How does a small helical protein hold on to a surface that mixes oily patches with charged side chains? The site on this tetratricopeptide repeat protein from Paenibacillus offers aromatic and aliphatic groups among glutamates and arginines, and burying the former risks stripping water from the latter.

Target sequence: MTQLERFLAQAYKSILNHDFEQAIQWFDRAIGANPLDADIHFRCSVTCARSGRMDKAVFHASEAVRLDSDTEEYKLQYERLQAREMRLSAVQLFGPGGTIETDNAILAVSLLEQSTAFDPLYGESFVWLASAYEALERYPDALAAVREALALQNDSISTTSLKKWEQRFISKINQSSL

The starting design is a 65-residue minibinder that meets the site with two helices: MKFFFKFFSFSFKRFFKRFLYRKYRKRLRKKLFKFLKKSKNIKDPDSKKFELMKVYFVLKQLDNL

Structure prediction before any mutation:
Amino acid sequence: MTQLERFLAQAYKSILNHDFEQAIQWFDRAIGANPLDADIHFRCSVTCARSGRMDKAVFHASEAVRLDSDTEEYKLQYERLQAREMRLSAVQLFGPGGTIETDNAILAVSLLEQSTAFDPLYGESFVWLASAYEALERYPDALAAVREALALQNDSISTTSLKKWEQRFISKINQSSL
Amino acid sequence: MKFFFKFFSFSFKRFFKRFLYRKYRKRLRKKLFKFLKKSKNIKDPDSKKFELMKVYFVLKQLDNL
């Protein structure tokens, strides 16, 4: 095994033991030995994101893209991290019970539209987007968003609840056309 | 490219991105089977364990997609 392979083996061993901070230290050593290896940066980014080290996760994802702009997986990782940041920023605009003021709802829609464009596999983002659209009385958009959420399984809200949301938005659309 | 996505609806941008993720999932499944097949033929216990660790990480990547 090469020195690089030994460092990576130690990083993976640390991950198996759920010691993500130790795994990051081993990735730092691997990067020190091979600073221009895009794949090491990519693996480090994935591990940093799992540990909640978002600043390091974004930095190493951007380095992977810079060092190898042809590998689509590196771009997907970077955009997924950006989508997470946009989603978390939008969620903070909501108050207790999911209430949101009009100006904040406009901003939340902008953030969540971009977030779901970068990561359209994260169903919870569509739930927040539907809520933001509803607060703006944009019921056709809210309906489309809740249908996206229904097509994606997510842990934050039940399918039964999302179907109630769907029926509510359909009802609101029908009322406005009468 | 940022300018490219600016000119398309979010519905189309999501569709295109999902296509890229499906392609990535397909590549990960190919890697998974490759690593499993290779691990079966490795006799050295440490080398076999390292190859199986790669399988574990591909499985975790697939769980996130």

All structures and binding effects here come from computed models of the complex, not from measurements. Each mutant is built on and compared with the reference, the best design so far.

## Mutant 1: position 5

What does F5->W do, in a binder loop that makes no lasting contact with the target?

Predicted affinity is higher, and the mutant becomes the reference. W5 makes no lasting contact either, so the contacts leave the gain unexplained.

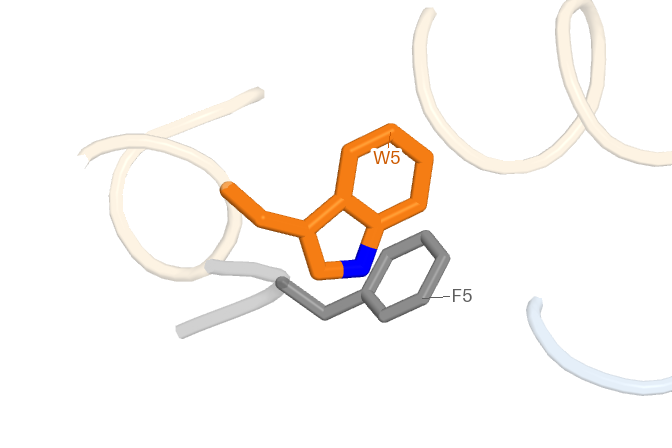
F5->W, with no target residue near enough to draw; close-ups show old side chains in gray, new ones in orange and target residues in blue. These views use one predicted model apiece and draw its polar contacts as dashes; some don't hold up in repeat predictions, and the text doesn't count them.

## Mutant 2: positions 20 and 60

How does L20->Y + K60->W fare? In the binder's first helix, L20 rests on target L76. In its second, K60 lies against target R50, positive beside positive.

The mutant ranks far lower and is discarded. No reliable bound arrangement emerges. Either larger side chain might crowd the interface, but their effects cannot be separated.

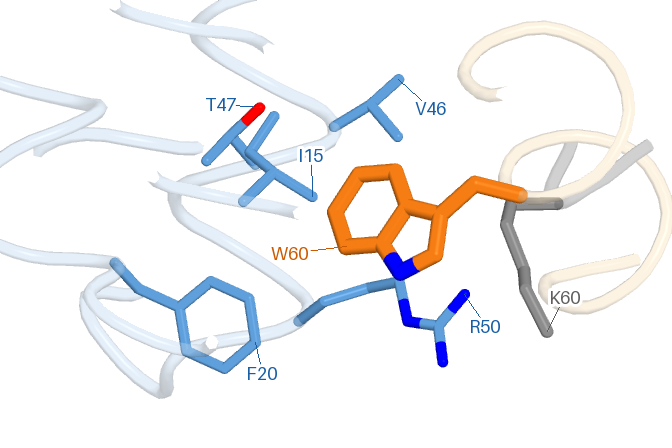
K60->W beside target I15, F20, V46, T47 and R50.

## Mutant 3: position 18

What follows from R18->Q? This first-helix arginine lies against target P120, hydrogen-bonds to its backbone and forms a salt bridge with target E148.

Predicted affinity is much lower, so R18 stays. The model finds no convincing placement for the binder. Shorter, neutral glutamine may fail to replace those contacts in this reference, though that need not make arginine indispensable in every setting.

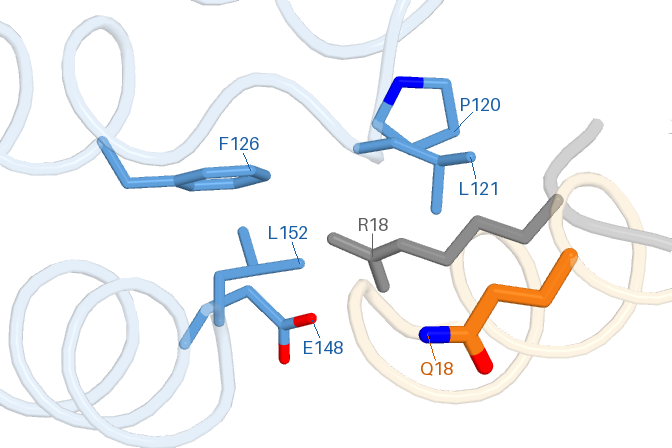
R18->Q near target P120, L121, F126 and E148.

## Mutant 4: position 14

How does R14->K compare? One turn earlier, binder R14 hydrogen-bonds to target T116 and packs against T116, P120 and F126.

The mutation is predicted to be strongly deleterious and is dropped. Again the binder has no dependable docked position. Lysine preserves the charge, so arginine's flat, hydrogen-bonding guanidinium group probably supplies a fit that charge alone cannot.

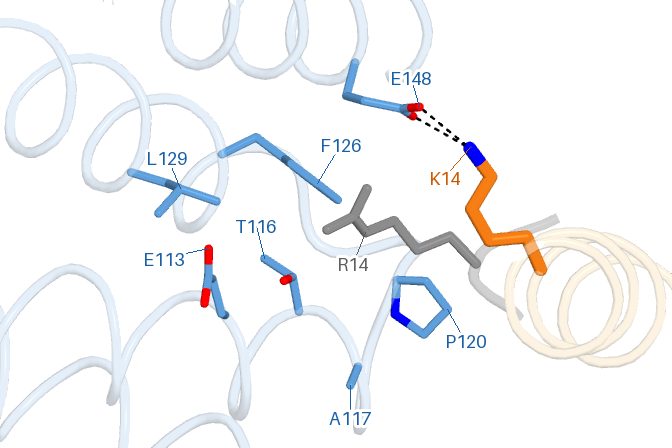
R14->K among target T116, P120, F126 and E148.

## Mutant 5: positions 10 and 46

What comes of F10->I + D46->E? F10, in the first helix, covers target E113, Q114 and A117, while D46, in the second, has no persistent partner.

The pair is expected to enhance affinity, and both mutations are kept. I10 touches only target E113, and E46 remains unengaged. This largely polar patch may not need an aromatic ring, but neither mutation can claim the credit.

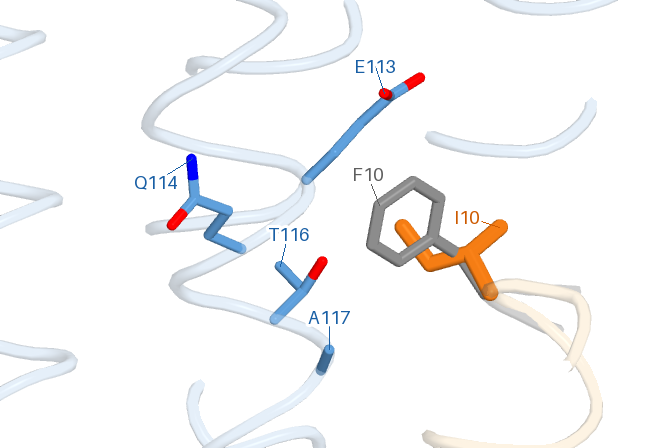
F10->I beside target E113, Q114 and A117.

## Mutant 6: positions 50 and 53

What is the effect of F50->A + M53->I in the second helix? Binder F50 spreads over target M1, E5, L8, A9 and Y12, and M53 meets target Y12 and K13.

The mutant ranks lower and is set aside. A50 loses hold of the target, I53 retains only target Y12, and binder Y21 parts from target R80. Losing the ring's broad coverage is a plausible cause, although branched isoleucine may contribute.

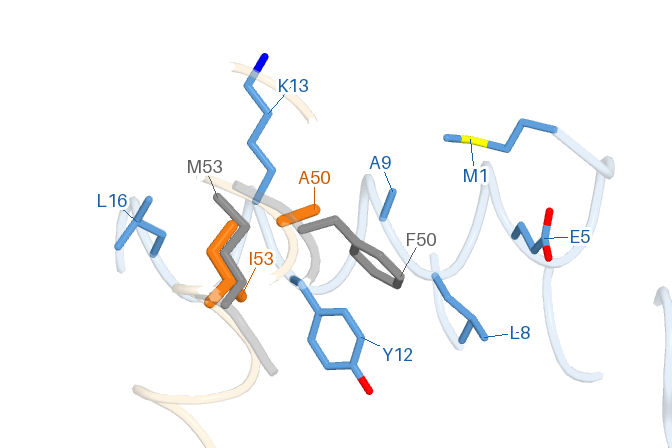
F50->A + M53->I facing target M1, E5, L8, A9, Y12 and K13.

## Mutant 7: position 53

And M53->L by itself, starting from the same contacts with target Y12 and K13?

This mutation is predicted to be beneficial and joins the reference. L53 sits on target A9 and Y12, and binder E46 now reaches target M1. Leucine favors helices and is less flexible than methionine, which may suit this small nonpolar patch.

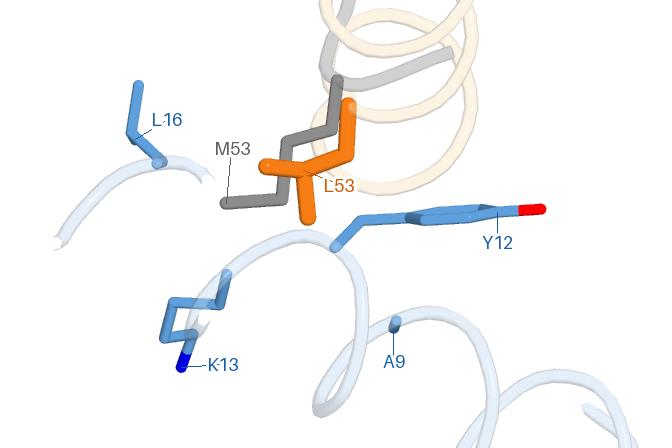
M53->L near target A9, Y12, K13 and L16.

## Mutant 8: position 61

What happens with Q61->M, where the second-helix glutamine only grazes target F42?

Predicted affinity is higher, and M61 is carried forward. It settles against target F42, probably a better match for that ring than a polar amide. The gain comes even though binder F57 leaves target V46 and binder K60 comes close to the like charge of target R50.

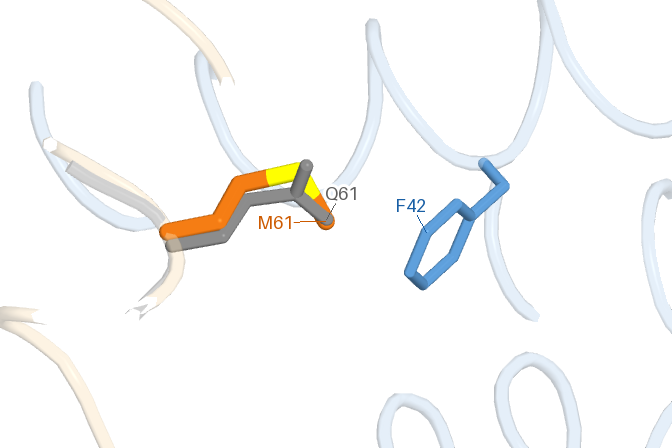
Q61->M next to target F42.

## Mutant 9: positions 17 and 60

Where does K17->R + K60->F rank? Binder K17 forms a salt bridge with target E79 and leans on F118 and P120, while K60 still abuts target R50.

It ranks higher and becomes the reference. R17 keeps lysine's partners, whereas F60 nestles among target I15, F20, V46, T47 and R50. Binder Y24 trades target L76 for F42, binder F57 gains target F27, and binder M61 gains target V46.

Filling a mostly nonpolar pocket while removing charge repulsion is the likeliest explanation, though F60 is not tested alone. The earlier tryptophan may have been too bulky, or its companion Y20 may have been responsible.

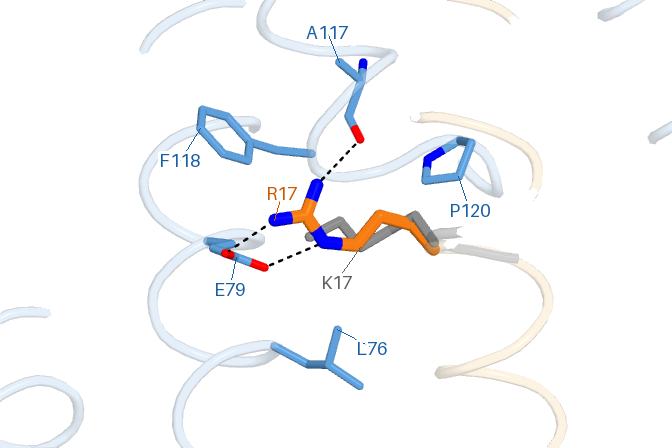
K17->R near target E79, F118 and P120.

## Mutant 10: position 64

What does N64->Q change at the second helix's end? N64 touches target V46, hydrogen-bonds to target R50 and uses its backbone to bond with target R80.

The mutation is predicted to be neutral, so N64 remains. Q64 keeps the V46 contact and backbone bond but merely rests against R50, which also loses its salt bridge to binder D63. Those polar links appear to add little.

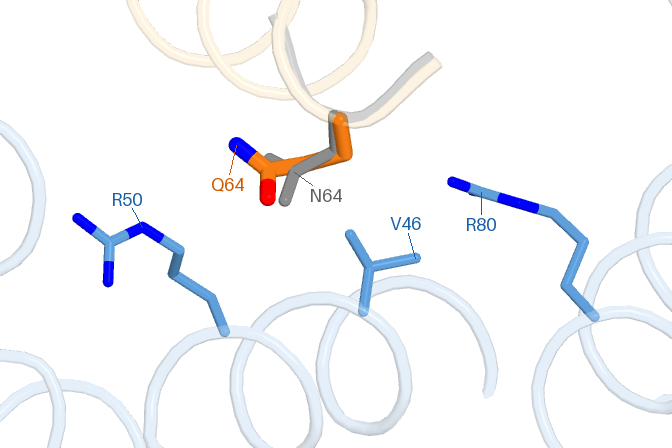
N64->Q among target V46, R50 and R80.

## Mutant 11: positions 15 and 23

What about F15->A + K23->R, at first-helix positions with no regular target contact?

Predicted affinity is about the same, and neither mutation is kept. A15 stays clear of the target, while R23 forms a salt bridge with target E72. A gain and a loss could be cancelling, or both mutations could matter little.

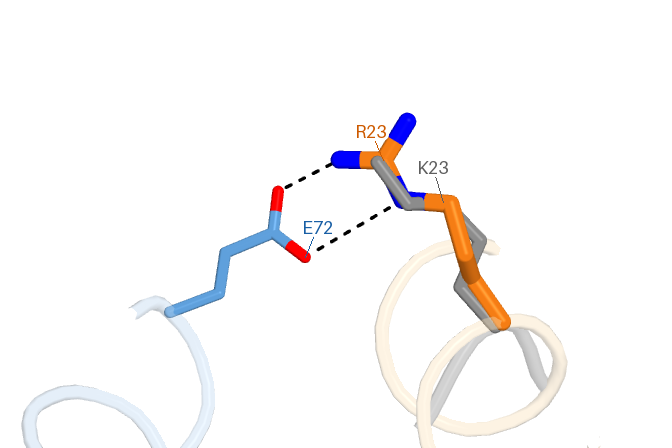
K23->R beside target E72.

## Mutant 12: position 23

What does K23->R do alone, replacing that same unpartnered lysine?

The mutant ranks level with the reference, which stands. The bridge to target E72 forms again, perhaps earning little because water competes for both charges. By comparison, binder F15 also seems dispensable.

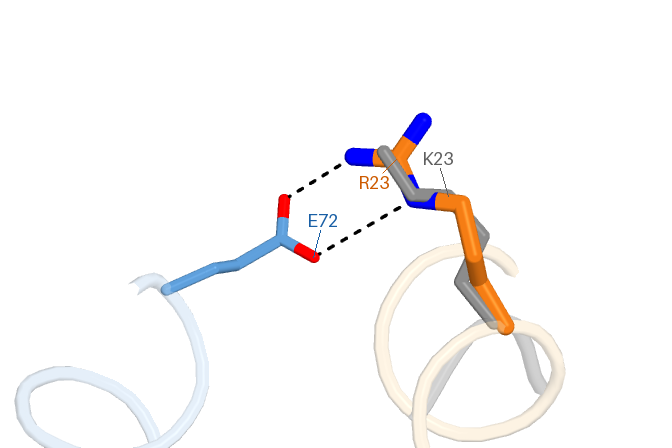
K23->R as a single mutation, with target E72.

## Mutant 13: positions 27 and 53

How does R27->K + L53->K perform? First-helix R27 pairs with target E73, and L53 now touches target A9, Y12 and K13.

The combination is expected to reduce affinity and is rejected. Both lysines keep those partners, but binder F50 slips off target L8 and Y12, and binder K31 nears the like-charged target R43. Placing charge on a nonpolar patch beside target K13 may be the cost, although K27 is not cleared.

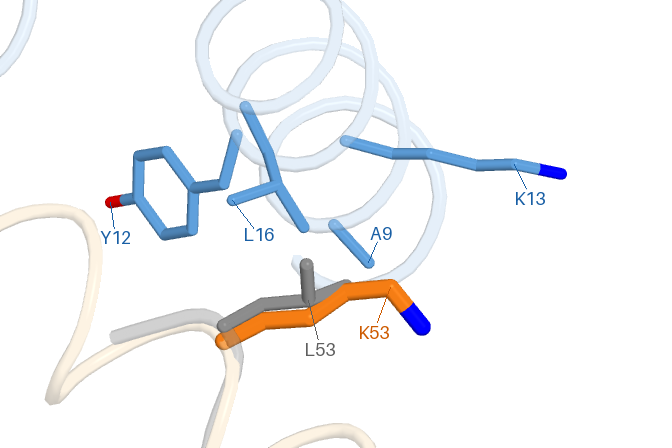
L53->K against target A9, Y12 and K13.

## Mutant 14: positions 17 and 18

What results from R17->N + R18->E? These binder arginines form salt bridges with target E79 and E148, respectively, and both contact target P120.

Predicted affinity is essentially unchanged, and the reference keeps its arginines. N17 touches target L76, and E18 target L121. Binder K13 moves from target A117 to P120 and pairs with E79, while binder K6 pairs with target E113. Binder I10 leaves E113, and binder R14 loses its hydrogen bond to target T116.

The lysines may compensate, so R18 is not always required. The contacts do not fully explain the contrast with R18->Q, made on an earlier reference.

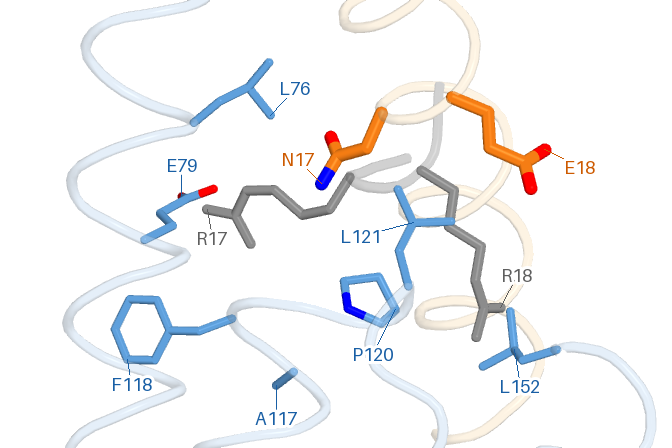
R17->N + R18->E near target L76, E79, P120 and L121.

## Mutant 15: position 47

What is the effect of S47->M, at a second-helix serine with no stable target contact?

It is predicted to be neutral and is not retained. M47 reaches target M1, but a contact with a probably mobile chain end may be worth little.

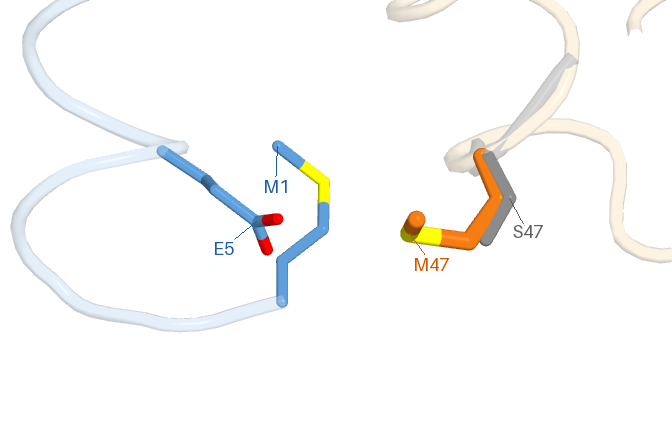
S47->M near target M1 and E5.

## Mutant 16: position 25

How does R25->Y rank, when this first-helix arginine just brushes target L121?

It ranks alongside the reference, and R25 stays. Y25 finds no lasting partner, suggesting that the position lies outside the working interface.

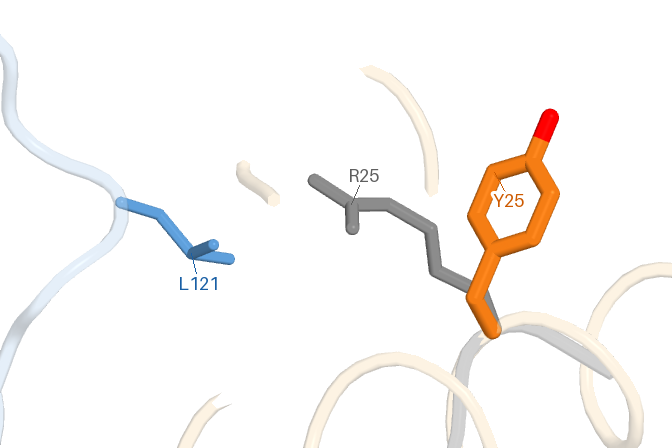
R25->Y near target L121.

## Mutant 17: positions 14 and 60

What follows from R14->Y + F60->L? Binder R14 bonds to target T116 beside P120 and F126, while F60 occupies the pocket of target I15, F20, V46, T47 and R50.

Predicted affinity is far lower, and both mutations are dropped. Y14 packs on the same residues and target E148 but makes no hydrogen bond, and L60 reaches only target I15 and R50. Binder R17 gains a bond to target F118's backbone, but binder N64 loses its bond to target R50. Losing the guanidinium group, underfilling the pocket or both could be responsible.

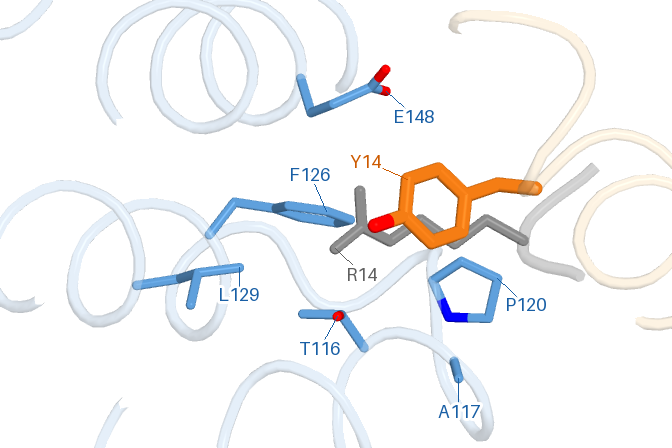
R14->Y among target T116, P120, F126 and E148.

## Mutant 18: position 56

What does Y56->A do, where the second-helix ring lies on target I15 and L16?

Predicted affinity hardly moves, and the reference is unchanged. A56 only skims target L16, while binder K13 and F50 lose target A117 and L8, respectively. The ring seems to add little despite its contacts.

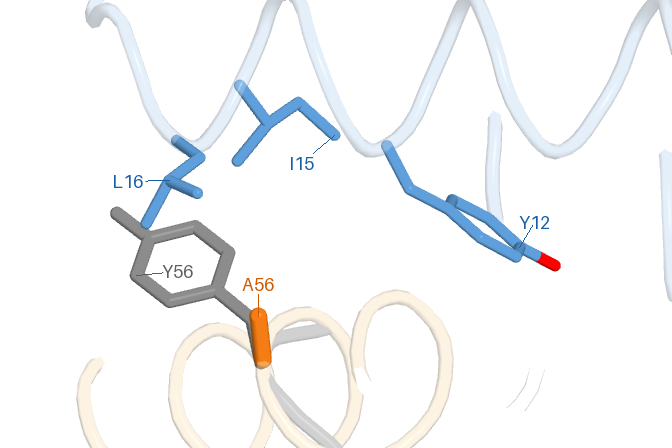
Y56->A near target Y12, I15 and L16.

## What this target wants

The best design is mutant 9, which carries F5->W + F10->I + K17->R + D46->E + M53->L + K60->F + Q61->M. It ranks far higher than the start, with a confidently modelled interface.

Final sequence: MKFFWKFFSISFKRFFRRFLYRKYRKRLRKKLFKFLKKSKNIKDPESKKFELLKVYFVLFMLDNL

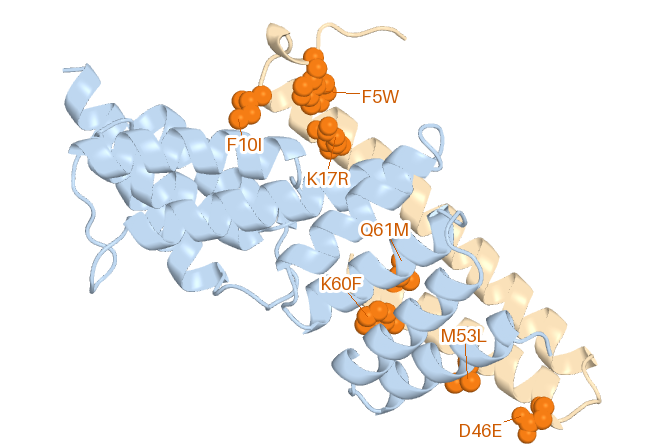
The final complex, with the target pale blue, the binder pale orange and side chains that differ from the start as orange spheres.

On the binder's second helix, the predictions favor a nonpolar face: leucine at 53 against target A9 and Y12, and methionine at 61 against target F42. They also favor phenylalanine at 50 over the target's first helix and at 60 in the pocket beside target F20, though both are judged only through paired mutations. Binder F57 completes this face but is untested.

On the first helix, they favor arginine at 14 against target T116, P120 and F126, where even lysine fares much worse. Arginines at 17 and 18 pair with target E79 and E148, but can be replaced together when nearby lysines find new partners.

The predictions argue against R18->Q alone and, less certainly, against charge at 53, smaller side chains at 50 or 60, and combining L20->Y with K60->W. Added peripheral contacts at binder positions 23 and 47 bring no predicted gain.